Designing a minibinder for a MarR family regulator

A tyrosine near the end of the target chain stands out at this site, with side chains from neighbouring binder helices gathered around its ring. The target is a MarR family transcriptional regulator from Pseudomonadota, and the binder is a helical protein of 93 residues. Every structure and binding outcome here is a computational prediction, not a measurement.

Target sequence: MSRVKSSPLIQLVDEVSRLQGRFTSLFEPVQSYSGLKRMGDLVLNAVYEADSPPTVPQIGRSLGHPRQVIQRVVNELAADGLLERLPNPDHKRAPLLGVTDRGRALKETTDDVALDIANTFLQYAADAEECTRLARELRELRRALEAFARETQEADEA

Starting binder: MSRIDRIFDELERILEEIKGKLTPKEREKAEALKRKLPENRRAVREAEARDPKYGKILLKYVLAALRYVAEGSPNPAAFGELIDYARRLEREL

Computed backbone of the complex, before any changes:
């Protein structure tokens, strides 16, 4: 083990990175089925899951991506008939985004494909309880990192 | 009989047939695989009924998962017929 990877945190970062690559490979047929690139899937899902129709800047903040990137993806999804632009009474130049009936059908069937792939993997190659436990532990670490970042920023401002 | 039913019938037949060549531990694995097949058959049939592309994707994953478990066996040669059948179907789909 390299000197840097003797650190438990760095070892974890390395494993998470490798794991992300394996998840991408496992779920690749979902993208083949939907015909969407990763960013297309993320933006469509963000509009689908939103409690109320969001704007491009709201999606950008939620996903941690620049507005320009989100706008380009929204334009593509709208051109494909998966999203629609709605009037925004609070801001005439920032339309609200909704999922079309076609976008909803695609999203929901694509989710079913992903769920069936995940369930098949769990039947043969993994333990569902372990996956649940690991997801919870990773979420706790993510929240600790978020809290640490906020405290570092507050200290700088004081 | 549907193509999906014929495929799953053949998978079940192969798993039962190879049991005579397996150690008791390997036989437990083969029985565990065989017990999963009814749910896999149902899921693939339901996916196919919604969209043939969906059914094809799921069937390929089930076949690949069966090969993964069989190839990970201490004695993969004993599962050779299962591995060969699954691989052939994956290429045809």
């Amino acid at each position: 083990m390299s000197r840097v990877k003797s650190s438990p945190l760095i070892q974890l970062v390395d494993e998470v990175s490798r794991l992300q690559g394996r998840f991408t490979s496992l779920f690749e047929p979902v993208q083949s089925y939907s015909g969407l690139k990763r960013m297309g899937d993320l933006v469509l899902n963000a509009v689908y899951e939103a409690d109320s129709p969001p704007t491009v800047p709201q999606i950008g903040r939620s996903l941690g991506h620049p507005r320009q990137v989100i706008q380009r993806v929204v334009n593509e999804l709208a051109a494909d008939g998966l999203l629609e632009r709605l009037p925004n009474p609070d801001h005439k130049r920032a339309p609200l985004l909704g999922v079309t009936d076609r976008g909803r059908a695609l999203k929901e069937t694509t989710d079913d494909v992903a769920l069936d792939i995940a369930n098949t993997f769990l039947q043969y190659a993994a333990d569902a309880e372990e996956c649940t436990r690991l997801a919870r532990e990773l979420r706790e670490l993510r929240r600790a990192l978020e809290a640490f970042a906020r405290e570092t920023q507050e200290a700088d401002e004081a | 009989m549907s193509r999906i039913d014929r495929i799953f019938d053949e998978l079940e037949r192969i798993l039962e047939e190879i049991k005579g060549k397996l150690t008791p531990k390997e036989r437990e694995k083969a029985e565990a695989l065989k017990r999963k097949l009814p749910e896999n058959r149902r899921a693939v049939r339901e996916a196919e009924a919604r969209d043939p592309k969906y059914g094809k994707i799921l069937l390929k994953y089930v076949l690949a998962a069966l090969r993964y478990v069989a190839e990970g066996s201490p004695n993969p040669a004993a599962f050779g017929e299962l591995i060969d059948y699954a691989r052939r179907l994956e290429r045809e789909l």

Each variant is made by editing the current lead, the best design so far, and is compared with it. The starting binder is the first lead.

1. V62Q replaces a valine in the binder's third helix that only grazes the target's Thr120 and Tyr124. What does this edit do to predicted binding? It weakens it, and the starting design remains the lead. Gln62 brushes just Thr120, and the binder's Leu66 loses its contact with Tyr124. In this setting, the longer polar side chain may disturb the packing around the tyrosine.

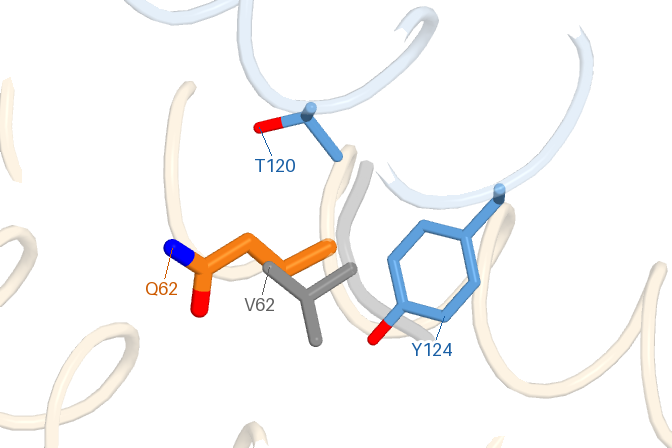
V62Q near the target's Thr120 and Tyr124, with the old side chain in gray, the new one in orange and target residues in blue. Dashes in these pictures mark polar contacts in a single prediction; only those that persist from model to model count as bonds in the text.

2. Y54H changes a third-helix tyrosine that rests against the target's Tyr33, Thr109, Asp112, Val113 and Asp116, hydrogen bonding to Asp116 and the Asp112 backbone. Is this variant predicted to bind worse than the current lead? No, it does better and becomes the lead. His54 still lies against Tyr33, Asp112 and Val113 and keeps the hydrogen bond to Asp116, while the binder's Arg50 moves its salt bridge from Asp112 to Asp116. A smaller polar ring probably fits this partly acidic patch more comfortably.

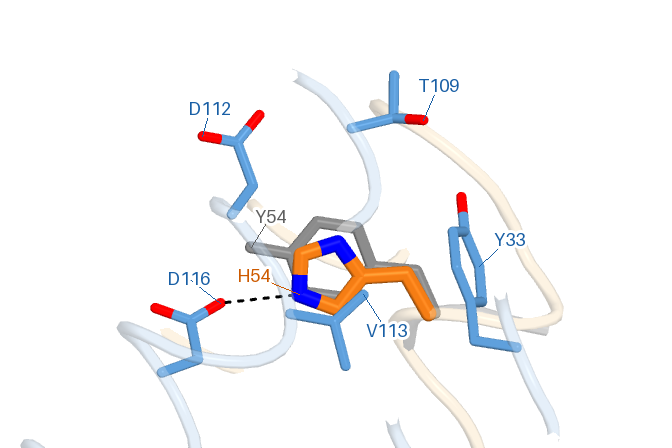
Y54H with the target's Tyr33, Thr109, Asp112, Val113 and Asp116.

3. V62Q returns alongside V69W, also in the third helix. Val62 lightly touches the target's Thr120 and Tyr124, and Val69 sits against Tyr124. Is the pair predicted to strengthen or weaken binding? To strengthen it, so both edits are carried forward. Gln62 now packs against Thr120, Trp69 meets Tyr124, and the binder's Lys36 gains a hydrogen bond to the target's Gln123 backbone. Tryptophan's broad ring may cover the tyrosine better. However, W69 is never tried without Gln62, and V62Q's earlier setback came before Y54H, so neither edit can claim the gain alone.

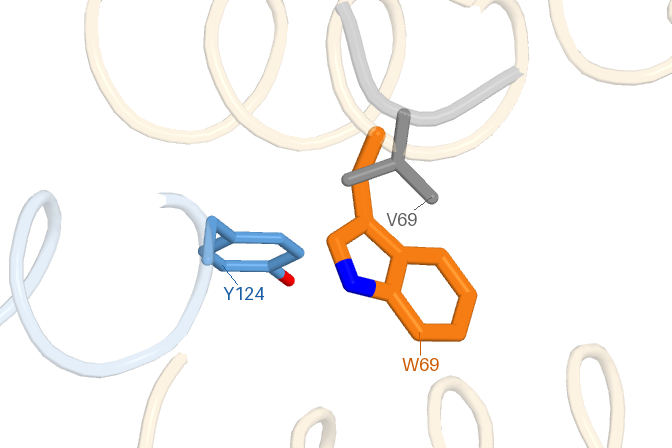
V69W beside the target's Tyr124.

4. A65I enlarges a third-helix alanine that lies against the target's Tyr124. How does modelled binding respond? It becomes much weaker, and Ala65 stays. Ile65 reaches the target's Thr120 and Phe121 as well as Tyr124, but the binder's Asn40 and Leu66 stop packing against Tyr124, and its Tyr68 leaves the target's Ala125. The branched side chain seems to wedge apart surfaces that alanine allows to close.

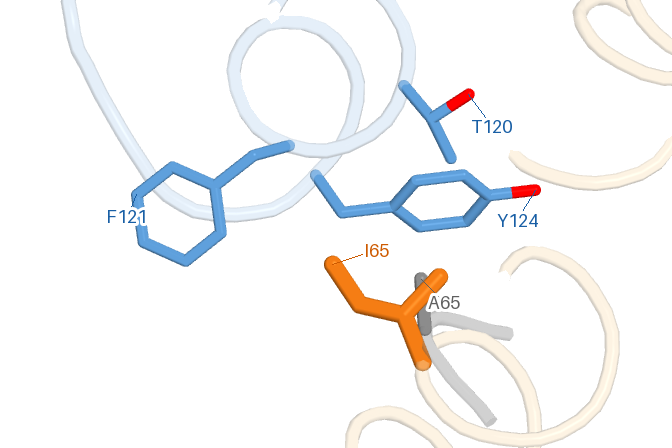
A65I with the target's Thr120, Phe121 and Tyr124.

5. K53F swaps a lysine near the start of the third helix, where it leans on the target's Tyr33. Does the variant fall behind the current lead in predicted binding? Yes, far behind, and it is dropped. Phe53 also leans on Tyr33, so that contact does not explain the loss. One possibility is that the position needs a polar tip: in the starting model, lysine hydrogen bonds to the target's Ser32 backbone, which a phenyl ring cannot do.

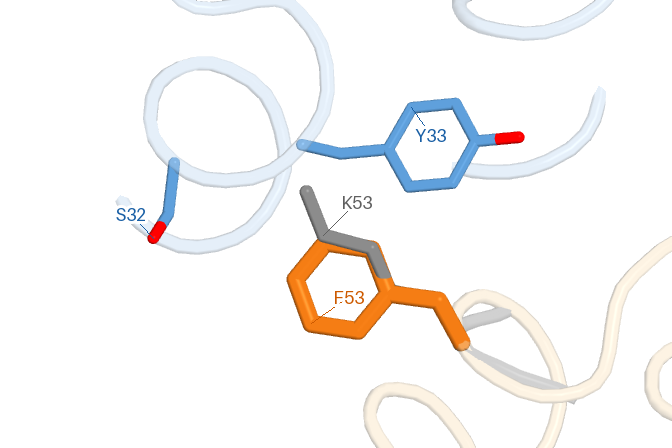
K53F next to the target's Ser32 and Tyr33.

6. D51F and Y68F come together. Asp51, in the loop before the third helix, touches and hydrogen bonds to the target's Tyr33, while Tyr68, within that helix, contacts the target's Ala125. Should binding grow stronger or weaker in the model? Much weaker, and neither edit is kept. No reliable bound arrangement emerges. Losing the aspartate's hydrogen bond is a plausible cause, but the removal of Tyr68's hydroxyl cannot be ruled out.

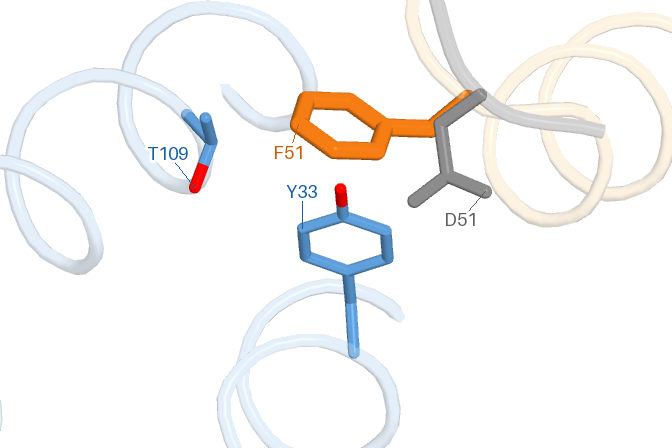
D51F near the target's Tyr33 and Thr109, with the variant overlaid on the earlier design's pose.

7. L33V and L37I alter the binder's second helix, where Leu33 rests on the target's Tyr124 and Leu37 skims it. What consequence is predicted for binding? It weakens, so both leucines remain. Val33 hardly reaches Tyr124, and Ile37 makes no consistent target contact. The binder's Lys36 and Asn40 also stop packing against that ring, and Asn40 loses its hydrogen bond to it. Side chains that branch close to the backbone may fit poorly here, though this variant cannot separate the two edits.

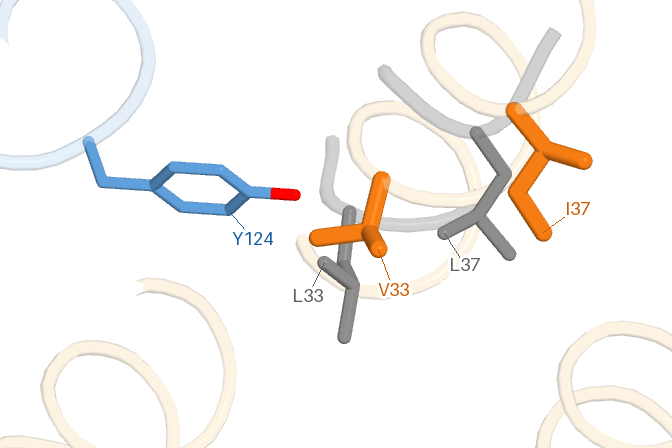
L33V and L37I around the target's Tyr124.

8. H54K replaces the histidine that nestles against the target's Tyr33, Asp112 and Val113 and hydrogen bonds to Asp116. Is this variant a poorer predicted binder than the current lead? Yes, by a wide margin, and His54 is retained. Lys54 keeps contact with Tyr33 and Val113 and forms a salt bridge with Asp112, but it no longer bonds to Asp116. A flexible charged chain apparently cannot replace the fit of a compact ring, even beside acidic residues.

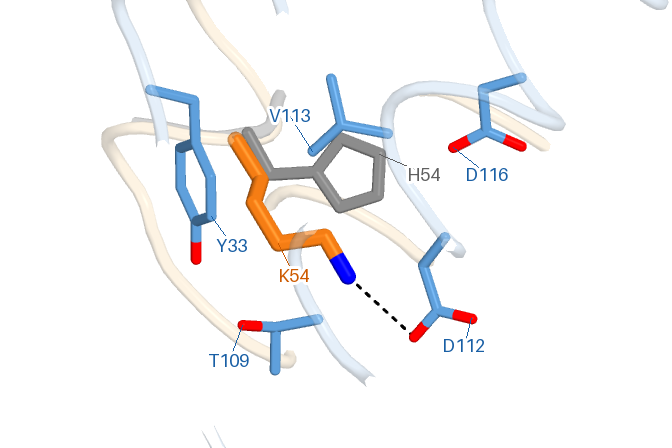
H54K with the target's Tyr33, Thr109, Asp112, Val113 and Asp116.

9. Y61L and W69R both edit the third helix. In the current lead, Tyr61 lies against the target's Ile117 and Thr120, and Trp69 against its Tyr124. Is binding expected to strengthen or weaken? To weaken sharply, and the lead is unchanged. The model cannot place this variant on the target with confidence. Both edits remove aromatic surface from the interface, and either or both could be responsible.

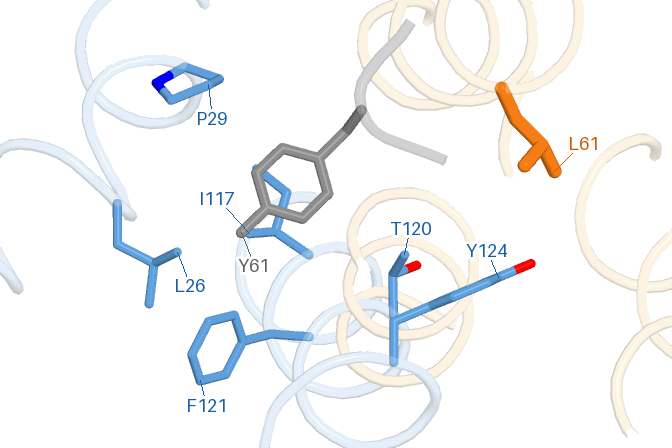
Y61L, overlaid on the earlier design's pose, with the target's Leu26, Pro29, Ile117, Thr120, Phe121 and Tyr124.

10. R50P changes an arginine at the end of the second helix, which by now only brushes the target's Asp112 and Asp116. What happens to computed binding? It drops steeply, so Arg50 stays. Pro50 has no lasting contact with the target. Such light contacts hardly account for so large a loss. Proline may distort the turn leading into the binder's Asp51, and it also removes a positive charge near the target's aspartates.

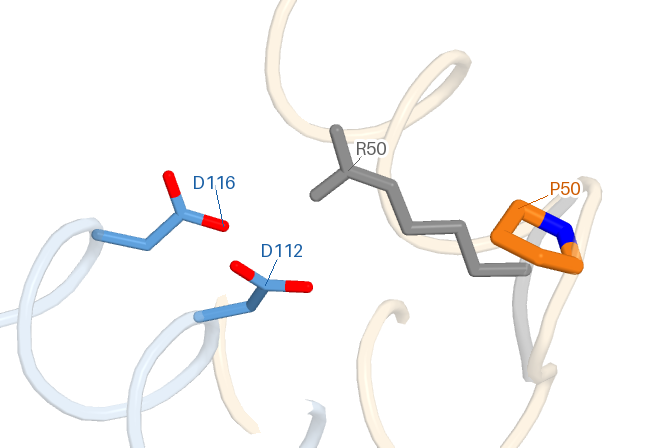
R50P near the target's Asp112 and Asp116.

11. H54R revisits the histidine that contacts the target's Tyr33, Asp112 and Val113 and shares a hydrogen bond with Asp116. Is the variant predicted to bind less well than the current lead? Yes, and it is set aside, though it loses less than H54K does. Arg54 preserves the packing and forms salt bridges with Asp112 and Asp116. Its flat tip may mimic a ring better than lysine can, but its length and flexibility could still cost more than the charge pairing returns.

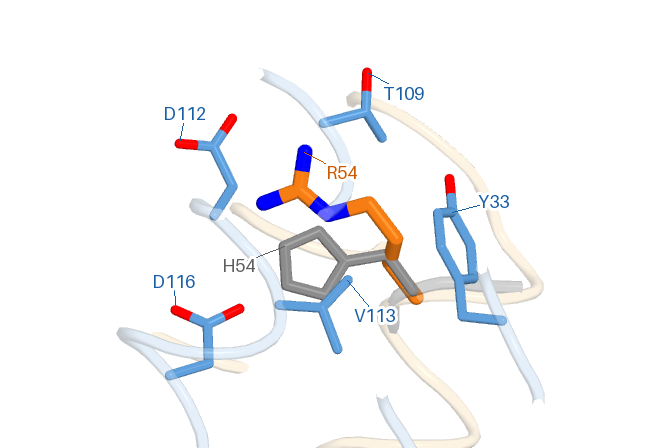
H54R with the target's Tyr33, Thr109, Asp112, Val113 and Asp116.

12. H54I is paired with L66W. His54 sits among the target's Tyr33, Asp112, Val113 and Asp116, while Leu66, further along the third helix, touches the target's Tyr124. Does the prediction point to stronger or weaker binding? To much weaker binding, and both edits are discarded. The complex has no dependable predicted pose. Isoleucine cannot hydrogen bond to Asp116, and tryptophan may crowd Tyr124, but their effects cannot be told apart.

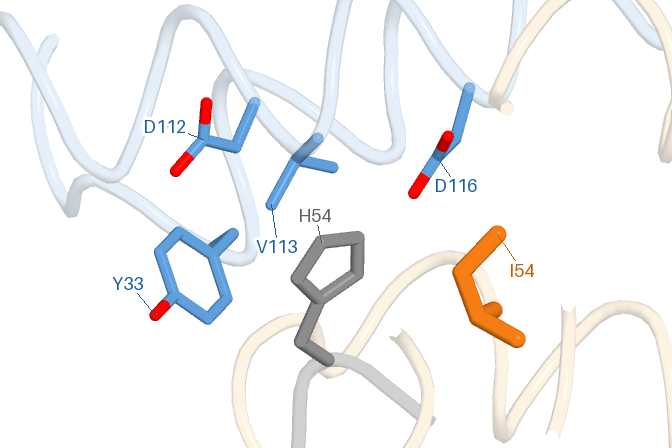
H54I, overlaid on the earlier design's pose, with the target's Tyr33, Asp112, Val113 and Asp116.

13. L33I exchanges the second-helix leucine resting on the target's Tyr124 for its isomer. What effect does this have on predicted binding? Binding weakens, and Leu33 is kept. Ile33 fails to hold a steady target contact, and the binder's Asn40 no longer packs against Tyr124. As with the earlier valine, branching near the backbone seems to leave the side chain short of the ring, so shape probably matters as well as hydrophobicity.

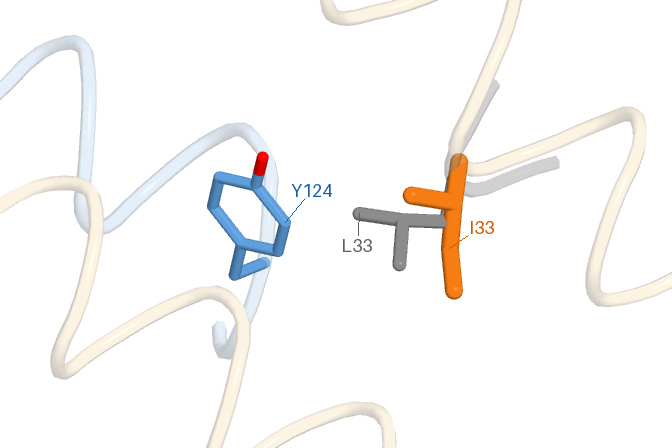
L33I beside the target's Tyr124.

14. Y61F removes the hydroxyl from the third-helix tyrosine that contacts the target's Ile117 and Thr120. Does this variant bind worse than the current lead in the model? No, it binds better and takes over as the lead. Phe61 keeps those contacts and adds the target's Leu26 and Phe121, while the backbone of the binder's Lys36 gains a hydrogen bond to the target's Gln123. Without its polar tip, the ring can probably settle further into this largely hydrophobic patch.

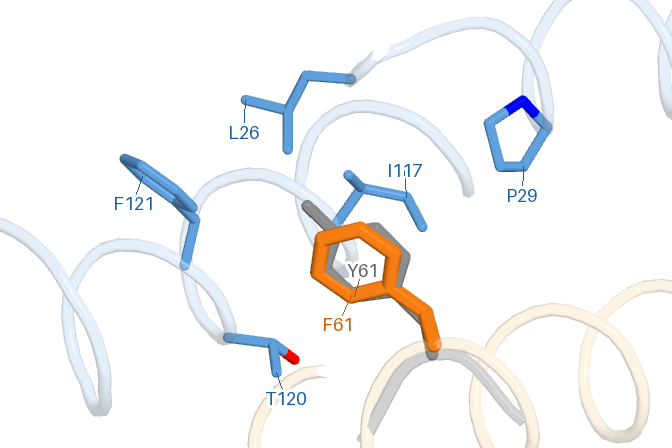
Y61F with the target's Leu26, Pro29, Ile117, Thr120 and Phe121.

15. L37K puts lysine in place of the second-helix leucine that just grazes the target's Tyr124. Is it predicted to strengthen or weaken binding? To weaken it, so Leu37 remains. Lys37 finds no stable partner on the target, the binder's Asn40 stops packing against Tyr124, and the Lys36 backbone loses its hydrogen bond to the target's Gln123. Since the variant containing L37I also loosens this region, leucine may help mainly by holding its neighbours in place.

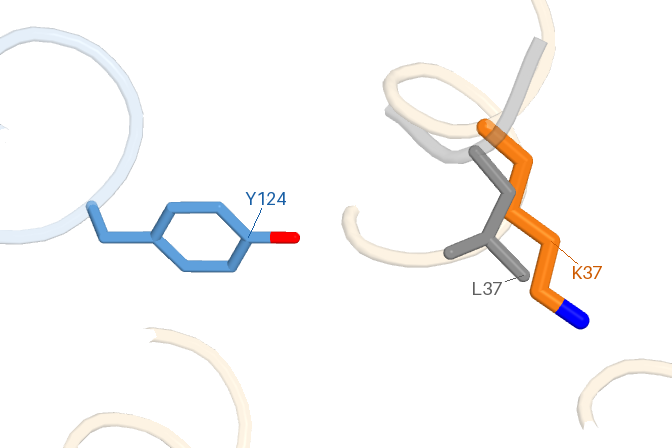
L37K near the target's Tyr124.

The best design overall is the lead from variant 14. It carries Y54H, Y61F, V62Q and V69W, has a confidently modelled interface, and is predicted to bind far better than the starting design.

Final binder: MSRIDRIFDELERILEEIKGKLTPKEREKAEALKRKLPENRRAVREAEARDPKHGKILLKFQLAALRYWAEGSPNPAAFGELIDYARRLEREL

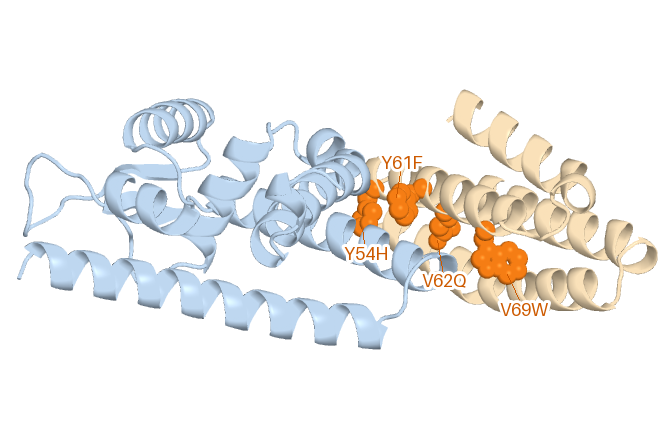
The final complex, with the target in pale blue, the binder in pale orange and the side chains that differ from the start as orange spheres.

What does this target want from a binder? Around the target's Tyr124, the predictions favor a close-fitting collar: leucines at binder positions 33, 37 and 66, a small alanine at 65, and Lys36 and Asn40 supplying hydrogen bonds to the neighbouring Gln123. Trp69 and Gln62 are favored as a pair, and Tyr68 covers the target's Ala125. In the middle of the site, the target's Leu26, Ile117 and Phe121 suit an aromatic ring without a hydroxyl at binder position 61.

Around the target's Tyr33, Asp112 and Asp116, the predictions favor a compact, hydrogen-bonding histidine at binder position 54, supported by polar Arg50, Asp51 and Lys53. They argue against long charged chains at 54, proline at 50, phenylalanine at 53, extra bulk at 65, branching near the backbone at 33 and lysine at 37. Across the site, an added contact or salt bridge is no guarantee of better predicted binding, especially when neighbouring residues lose their fit.